The target is Mini-ribonuclease 3 from Clostridiaceae: MEFNLLKSSFTKQEAKNLNPLVLAFVGDAIYEVFIRTYIVNENRNMHVHKLHIEVVSFVKAHAQSEFIKELLKDLNEEELSIYKRGRNSKSGTVPKNADLCEYRSATGFEALFGYLYLTEQNDRINYFINRIIKIKIGE

The starting antibody Fv has a heavy chain (HC) and a light chain (LC), each numbered sequentially: VH: QVQLQESGPGLVEPSGTLSLTCAVSGGSMDYDYFWTWVRQTPGTGLEWIGEISEDENTYYNPSLKSRVTISVDKSKNQFSLKLSSVIAADTAAYYCARFNLITEGLDYWGQGTLVTVSS VL: DIQMTQSPSSLSASVGDRVSITCRASQNIRKRLNWYQQKPGKAPKLLINAATNLQSGVPSRVSGSGSGTDFTLTISSLQSEDFATYYCQQYYRLTWTFGQGTKVEIK

Folding the sequences together gives this model.
């Protein structure tokens, strides 16, 4: 009963020493949790099939790639370094049907969110999620 | 301004190892770039060999992957190509180049060096 | 691998002519296409990235268009320095692949 999944205690230095793909591994899940929570809250009576469609429009590699293009100017030096390390990281196999530039950018995007989550930078996460929502609405 | 220059032996014996170094000047290696090798022949045209990031993420052309090694020495501002077990078909002009991840292109190239595989 | 097919393989033109070079990808590559110019004995030079983005220092008479599978490089008024070989290159998916080139020769 002492397990606390949501409690993270990584220092910034400890998180920076993680492999960027490990950061992206965490960020993939956590970003989706934030988006799912937002979508459910905005659509309290929507059927789960339609909720899945709405979530995919935020979390697919193309969407993440487009969001990060708009967010780059808002990244501080540390956040930018994490993003670029994730983008450059060699994953196992790039999907055969994926645009490589988008895949790399999405990996960096997820590494950024993983980093912010593990270091408990919730104000930065909230800032970026709100920017992403505004970008998506302005579509 | 950024300059790239290839160096290495111009003649390699069959079954030997082709070994080239690219010296980078006028700029530093950082994570905005992938450091790239391309070769050119009249028969095969331009062929991408592979690339490496400054933190050693490598990608290789699958047709060459078993014989190719690309490495980087950030302290010397250099990256290198080794191609083992060479054959006559490996005779080509070899270029080093920089892939710019921001502008999405091979924006700086070396002058190229001809490597001949012959006994 | 994504095959890149250029046409024509060569063309002859005079100074002042409008020339167009086409490049066709074997699959949809969106706009992940670059154009390079190569003069004899020299390395290729990047002219255009992302199908349409002109590189710094490239004259405005050079332009690129297209997306998906069909792409065009156009030189609106050919100058003496434009006689060279032109290559397209996709960066949609590794392995990077190039077209076989189009040689633009003086008539």
């Amino acid at each position: 009963m002492e397990f606390n999944l949501l409690k993270s205690s990584f220092t910034k230095q400890e998180a920076k020493n993680l492999n960027p793909l490990v950061l992206a591994f965490v960020g993939d899940a956590i970003y989706e949790v934030f988006i799912r929570t937002y979508i459910v809250n905005e659509n309290r009576n929507m059927h789960v099939h339609k909720l899945h469609i709405e979530v995919v429009s935020f979390v697919k590699a193309h969407a993440q790639s487009e969001f990060i293009k708009e967010l780059l100017k808002d990244l501080n030096e540390e956040e930018l370094s994490i993003y670029k390390r994730g983008r450059n990281s060699k994953s196992g196999t790039v999907p055969k049907n994926a645009d490589l530039c988008e895949y790399r950018s999405a990996t960096g995007f997820e590494a950024l969110f993983g980093y912010l989550y593990l270091t408990e930078q919730n104000d930065r996460i909230n800032y970026f999620i709100n920017r992403i929502i505004k970008i998506k609405i302005g579509e | 301004q950024v300059q790239l220059q290839e160096s290495g032996p111009g003649l390699v014996e069959p079954s030997g190892t082709l070994s080239l170094t690219c010296a980078v000047s006028g700029g530093s290696m950082d994570y905005d770039y992938f450091w790239t090798w391309v070769r050119q022949t009249p028969g095969t045209g331009l062929e991408w060999i592979g690339e490496i990031s400054e933190d050693e993420n490598t990608y290789y052309n699958p047709s060459l992957k078993s014989r190719v090694t690309i490495s980087v020495d950030k302290s010397k501002n250099q990256f290198s190509l080794k191609l083992s077990s060479v054959i006559a078909a490996d005779t080509a002009a070899y270029y080093c180049a920089r892939f710019n991840l921001i502008t999405e292109g091979l924006d700086y190239w070396g002058q190229g060096t001809l490597v001949t595989v012959s006994s | 691998d994504i095959q890149m097919t250029q046409s024509p393989s060569s063309l002859s033109a005079s100074v002042g002519d409008r020339v167009s070079i086409t490049c066709r990808a074997s699959q949809n590559i969106r706009k992940r296409l670059n154009w390079y110019q190569q003069k004899p004995g020299k390395a290729p030079k990047l002219l255009i990235n992302a199908a349409t983005n002109l590189q710094s220092g490239v004259p405005s008479r050079v332009s690129g268009s297209g997306s998906g599978t069909d792409f065009t490089l156009t030189i609106s008024s050919l100058q003496s320095e434009d006689f060279a070989t032109y290559y397209c290159q996709q960066y949609y998916r590794l392995t990077w692949t190039f077209g076989q080139g189009t040689k633009v020769e003086i008539k």

All structures and binding outcomes here are predictions, with no experimental measurements behind them.

## Step 1: LC Arg93Gln

With LC Arg93Gln in CDR-L3, the modelled interface improves. Arginine lies against target Lys96 and Asn97 and hydrogen-bonds to the Lys96 backbone. Glutamine gives up the packing but keeps that bond and adds one to the target Ala98 backbone. A neutral amide may suit this lysine-bearing loop better than another positive charge. The variant becomes the reference, the best design so far, on which the next mutation is built and judged.

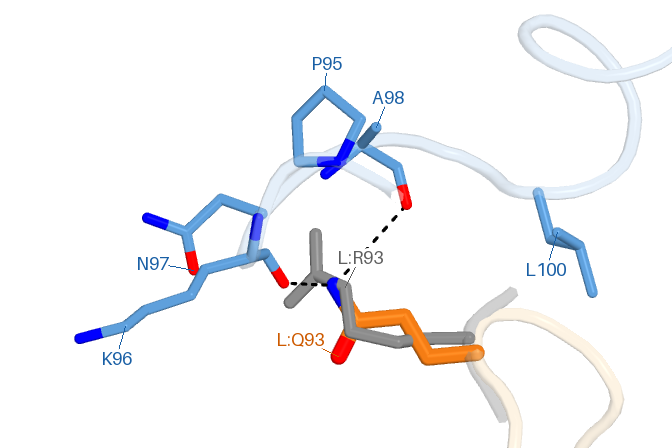
LC Arg93Gln, with the old side chain gray, the new one orange, and target residues, including Lys96, Asn97 and Ala98, blue. These views use one predicted model apiece and draw its polar contacts as dashes; a bond that most other predictions lack is treated as absent in the text.

## Step 2: HC Asp55Glu

HC Asp55Glu in CDR-H2 is predicted to be tolerated, ranking about level with the reference. Aspartate hardly reaches target Arg85, whereas the longer glutamate rests against it and forms a salt bridge. An attractive new contact need not bring a net gain, and the reference keeps aspartate.

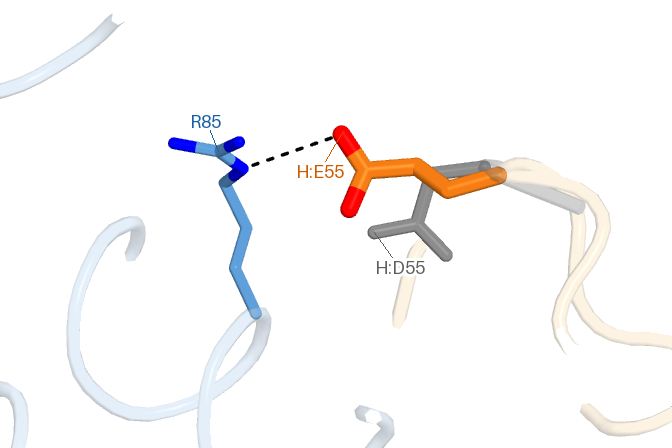
HC Asp55Glu beside target Arg85.

## Step 3: HC Tyr59Phe

The CDR-H2 variant HC Tyr59Phe is predicted to bind better. Removing the hydroxyl costs a hydrogen bond to the target Ser89 backbone, while the ring stays against target Lys90. The hydroxyl thus seems dispensable, though the contacts do not explain the gain. Phenylalanine is carried forward.

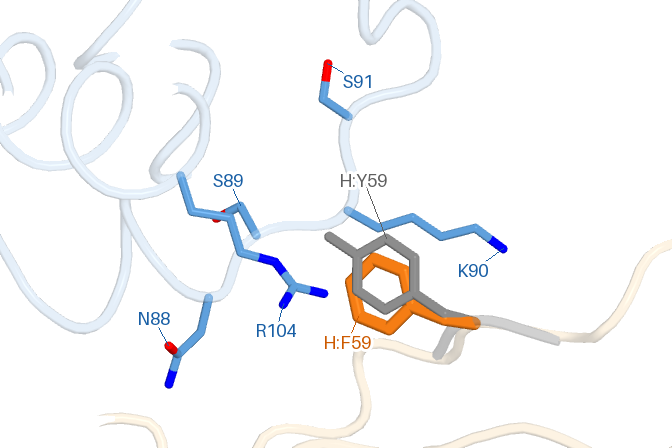
HC Tyr59Phe with target Ser89, Lys90 and Arg104.

## Step 4: LC Leu94Pro

LC Leu94Pro in CDR-L3 ranks worse and is dropped. Both residues contact target Leu100, and LC Gln93 even gains a hydrogen bond to the target Pro95 backbone. Proline may constrain the loop unfavorably, or cover the hydrophobic Leu100 less well.

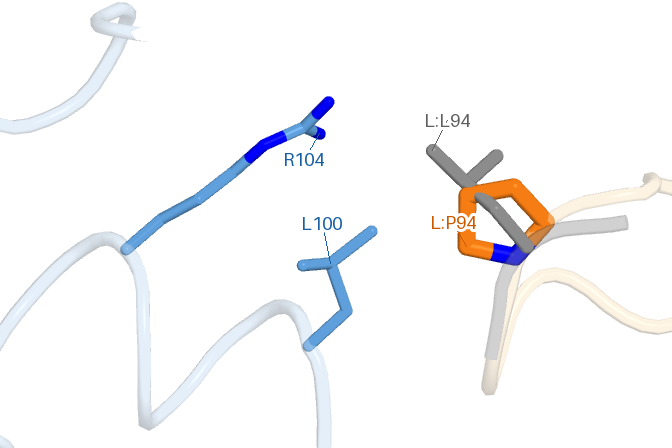
LC Leu94Pro with target Leu100 and Arg104.

## Step 5: HC Leu101Trp and LC Trp96Leu

HC Leu101Trp in CDR-H3 comes with LC Trp96Leu in CDR-L3, and the predicted effect is positive. HC Leu101 contacts only target Arg87. Tryptophan extends across target Arg87, Cys101 and Arg104 and hydrogen-bonds to Asn88. A broad indole ring is generally a good partner for arginines and can also donate a hydrogen bond. LC Trp96 only grazes target Leu100 and Arg104, and its replacement makes no lasting contact.

Elsewhere, HC Asp55 gains a salt bridge to target Arg85 and HC Phe59 reaches target Arg104, while HC Asp32 loses its bridge to target Arg87. Neither mutation is tested alone, and both enter the reference.

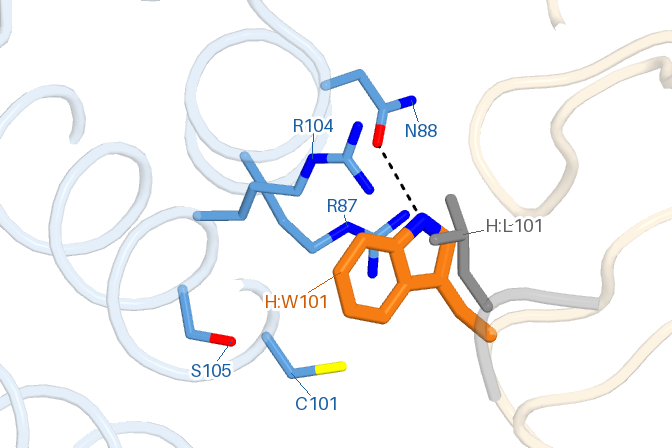
HC Leu101Trp among target Arg87, Asn88, Cys101 and Arg104.

## Step 6: HC 31 and 59, LC 32 and 91

Combining HC Tyr31Leu, HC Phe59Asn, LC Arg32Tyr and LC Tyr91Thr is predicted to be severely damaging. In the reference, HC Tyr31 lies against target Lys84 and Arg85, HC Phe59 against target Lys90 and Arg104, and LC Tyr91 against target Cys101. LC Arg32 forms a salt bridge with target Asp99.

The variant cannot be placed reliably on the target, so its contacts are unknown. Losing those rings and the charge pair together may remove too much support. The set is discarded.

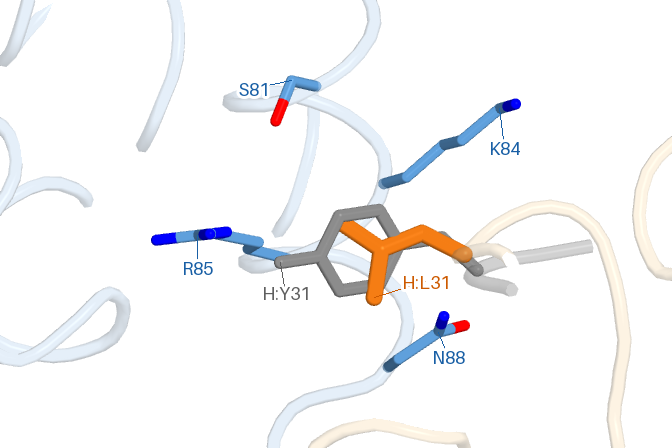
HC Tyr31Leu with target Ser81, Lys84, Arg85 and Asn88.

## Step 7: LC Tyr92Phe

LC Tyr92Phe in CDR-L3 leaves the ranking essentially unchanged. A hydrogen bond to the target Asn97 backbone gives way to packing against that residue. The ring still meets target Ala98 and Asp99, and the main-chain bond to target Leu100 persists. The hydroxyl appears to add little, and the reference retains tyrosine.

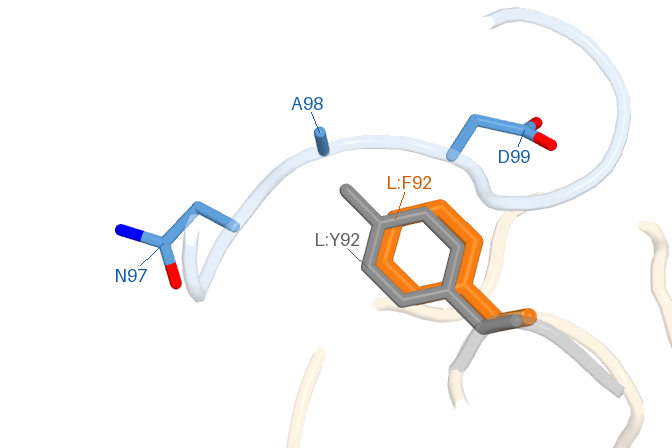
LC Tyr92Phe alongside target Asn97, Ala98 and Asp99.

## Step 8: HC 31 and 32, LC 91 and 92

With HC Tyr31Phe, HC Asp32Asn, LC Tyr91Phe and LC Tyr92Phe, the modelled interface deteriorates sharply. The rings keep their packing partners, but HC residue 31 loses its backbone hydrogen bond to target Asn88. HC Asn32 offers target Lys84 a hydrogen bond in place of a salt bridge. HC Asp55 also loses its bridge to target Arg85, and LC Arg32 its contact with target Cys101.

LC Tyr92Phe is neutral alone, so suspicion falls on the other mutations or their combination. Weaker charge pairing with the target's basic helix is one plausible cause. None is kept.

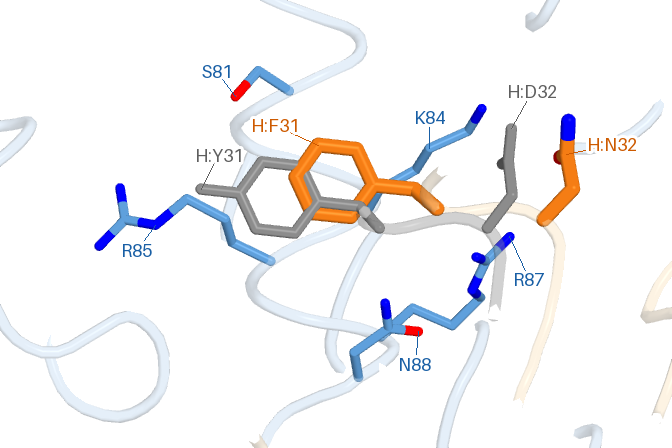
HC Tyr31Phe and HC Asp32Asn with target Lys84, Arg85, Arg87 and Asn88.

## Step 9: LC Arg32Ser

The CDR-L1 variant LC Arg32Ser is predicted to bind far worse. Arginine lies along target Asp99 and Cys101 and pairs with the Asp99 charge. Serine manages only a hydrogen bond to Asp99, and LC Arg30 loses its own bridge to that residue. This single mutation suggests that the acidic patch favors a long, positive side chain here. Arginine stays.

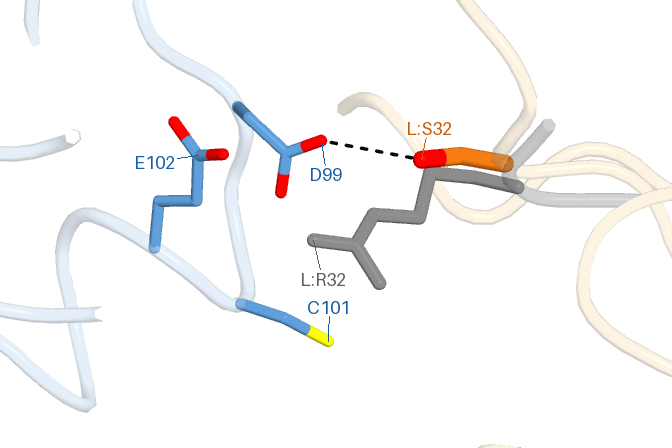
LC Arg32Ser with target Asp99, Cys101 and Glu102.

## Step 10: HC Ser53Leu

For HC Ser53Leu in CDR-H2, the predicted effect is negative. Leucine settles against target Asn88, which serine only brushes, but HC Phe34 loses contact with target Asn88 and Arg104. HC Asp32 regains its bridge to target Arg87, while HC Asp55 loses its bridge to target Arg85. The extra bulk may displace useful neighbors, and the reference keeps serine.

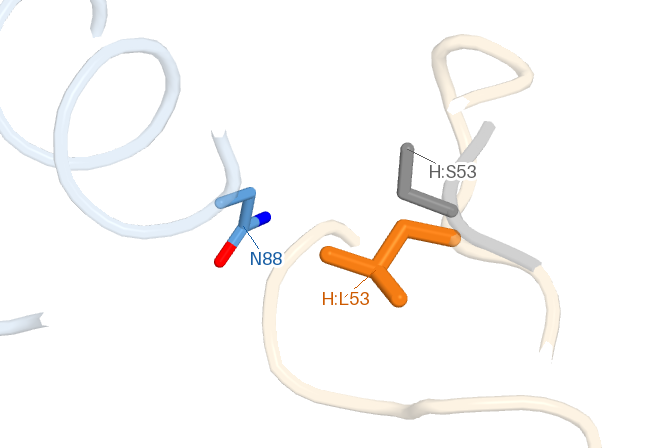
HC Ser53Leu next to target Asn88.

## Step 11: HC 34, 57 and 101, LC 32

Together, HC Phe34Tyr, HC Asn57Thr, HC Trp101Glu and LC Arg32Phe rank far worse and are rejected. In the reference, HC Phe34 contacts target Asn88 and Arg104, and HC Asn57 hydrogen-bonds to the target backbone at Asn88 and Lys90. The variant has no trustworthy binding geometry to compare. Removing the indole beside target Arg87 and the positive charge beside target Asp99 could both matter, but the effects cannot be separated.

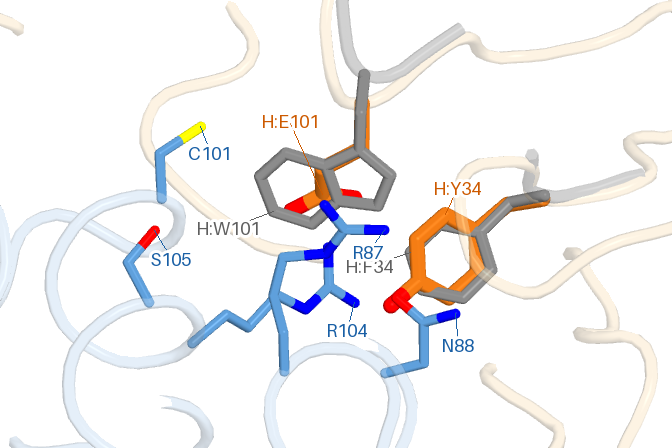
HC Trp101Glu and HC Phe34Tyr, superimposed on the reference pose, with target Arg87, Asn88, Cys101 and Arg104.

## Step 12: HC 31, 55 and 59, LC 30

The combination of HC Tyr31Leu, HC Asp55Glu, HC Phe59Trp and LC Arg30Gly is predicted to be advantageous. HC Leu31, in CDR-H1, preserves the tyrosine's packing and backbone bonds and also reaches target Ser81. HC Glu55 adds packing to the salt bridge with target Arg85. The larger ring of HC Trp59 covers target Ser89 as well as Lys90 and Arg104, and LC Tyr92 now rests against target Asn97.

Meanwhile, LC Gly30 gives up salt bridges to target Asp99 and Glu102, and HC Asn57 loses its bond to the target Lys90 backbone. Broader packing may outweigh these losses, though no single mutation can take the credit. All four join the reference, including HC Tyr31Leu from the discarded set of step 6.

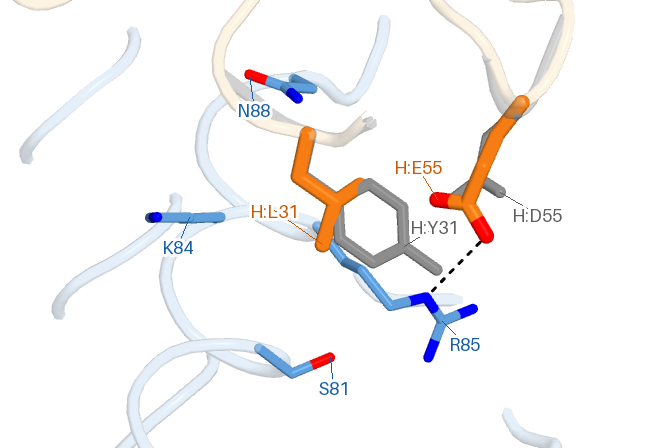
HC Tyr31Leu and HC Asp55Glu with target Ser81, Lys84, Arg85 and Asn88.

## Step 13: HC Glu55Asp and LC Gln93Asp

Pairing HC Glu55Asp with LC Gln93Asp makes the modelled interface deteriorate greatly. HC Asp55 scarcely reaches target Arg85, losing the salt bridge, and HC Leu31 leaves target Ser81. LC Asp93 loses the bond to the target Lys96 backbone and merely skims Leu100.

Unlike glutamine, a charged aspartate side chain cannot donate a hydrogen bond. The neutral result of step 2 points toward LC Asp93 as the problem, but the background has changed since then, so this remains uncertain. Neither mutation is kept.

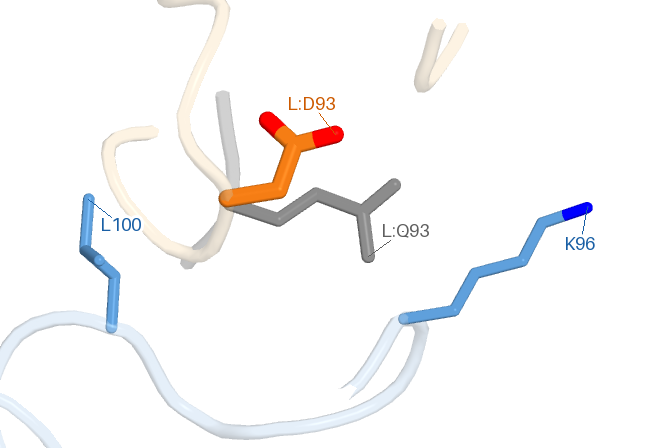
LC Gln93Asp with target Lys96 and Leu100.

## Step 14: HC Asn57Pro

HC Asn57Pro in CDR-H2 ranks worse. Asparagine hydrogen-bonds to the target Asn88 backbone and lies against Ser89 and Lys90. Proline has no hydrogen-bond donor and makes only glancing contact with Asn88 and Lys90, which probably explains the decline. The reference stands.

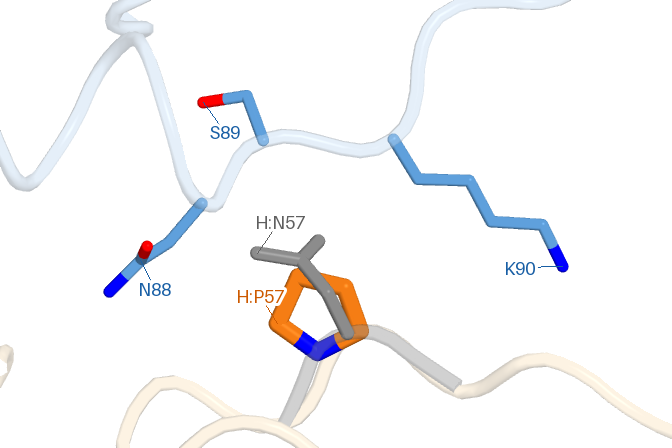
HC Asn57Pro with target Asn88, Ser89 and Lys90.

## The final design

The best design overall comes from step 12. It carries HC Tyr31Leu, Asp55Glu, Tyr59Trp and Leu101Trp, plus LC Arg30Gly, Arg93Gln and Trp96Leu. It ranks far better than the start, and its interface is predicted with confidence.

Its sequences are: VH: QVQLQESGPGLVEPSGTLSLTCAVSGGSMDLDYFWTWVRQTPGTGLEWIGEISEEENTWYNPSLKSRVTISVDKSKNQFSLKLSSVIAADTAAYYCARFNWITEGLDYWGQGTLVTVSS VL: DIQMTQSPSSLSASVGDRVSITCRASQNIGKRLNWYQQKPGKAPKLLINAATNLQSGVPSRVSGSGSGTDFTLTISSLQSEDFATYYCQQYYQLTLTFGQGTKVEIK

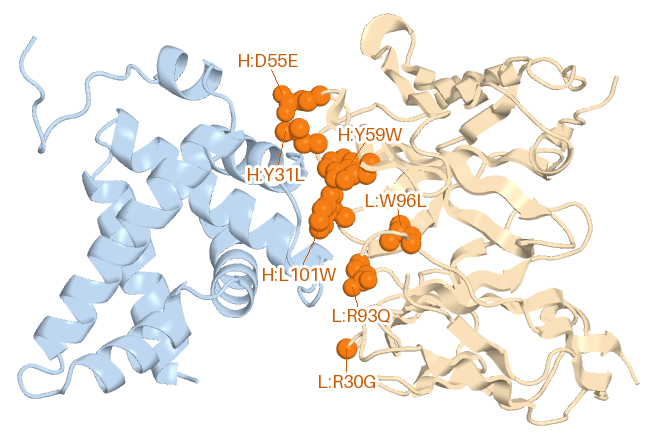
The final complex, with the target pale blue, the binder pale orange, and side chains that differ from the start as orange spheres.

## What this target wants

At the target's basic helix, the predictions favor acidic side chains at HC 32 and HC 55, facing Lys84 and Arg85, with a hydrophobic residue at HC 31. They favor large aromatics at HC 59 and HC 101 against target Lys90, Arg87 and Arg104, although both tryptophans arrive in combined mutations. HC Glu51, never varied, also pairs with target Arg104.

Along target Lys96 to Cys101, the models prefer arginine at LC 32, a neutral hydrogen-bond donor at LC 93 and leucine at LC 94, with rings at LC 91 and LC 92 providing packing. The charge at LC 30 appears dispensable, at least in the final combination.

The predictions argue against shortening LC Arg32 to serine, adding bulk at HC 53, or placing proline at HC 57 or LC 94. Less directly, they also disfavor neutralizing HC Asp32 or making LC 93 acidic.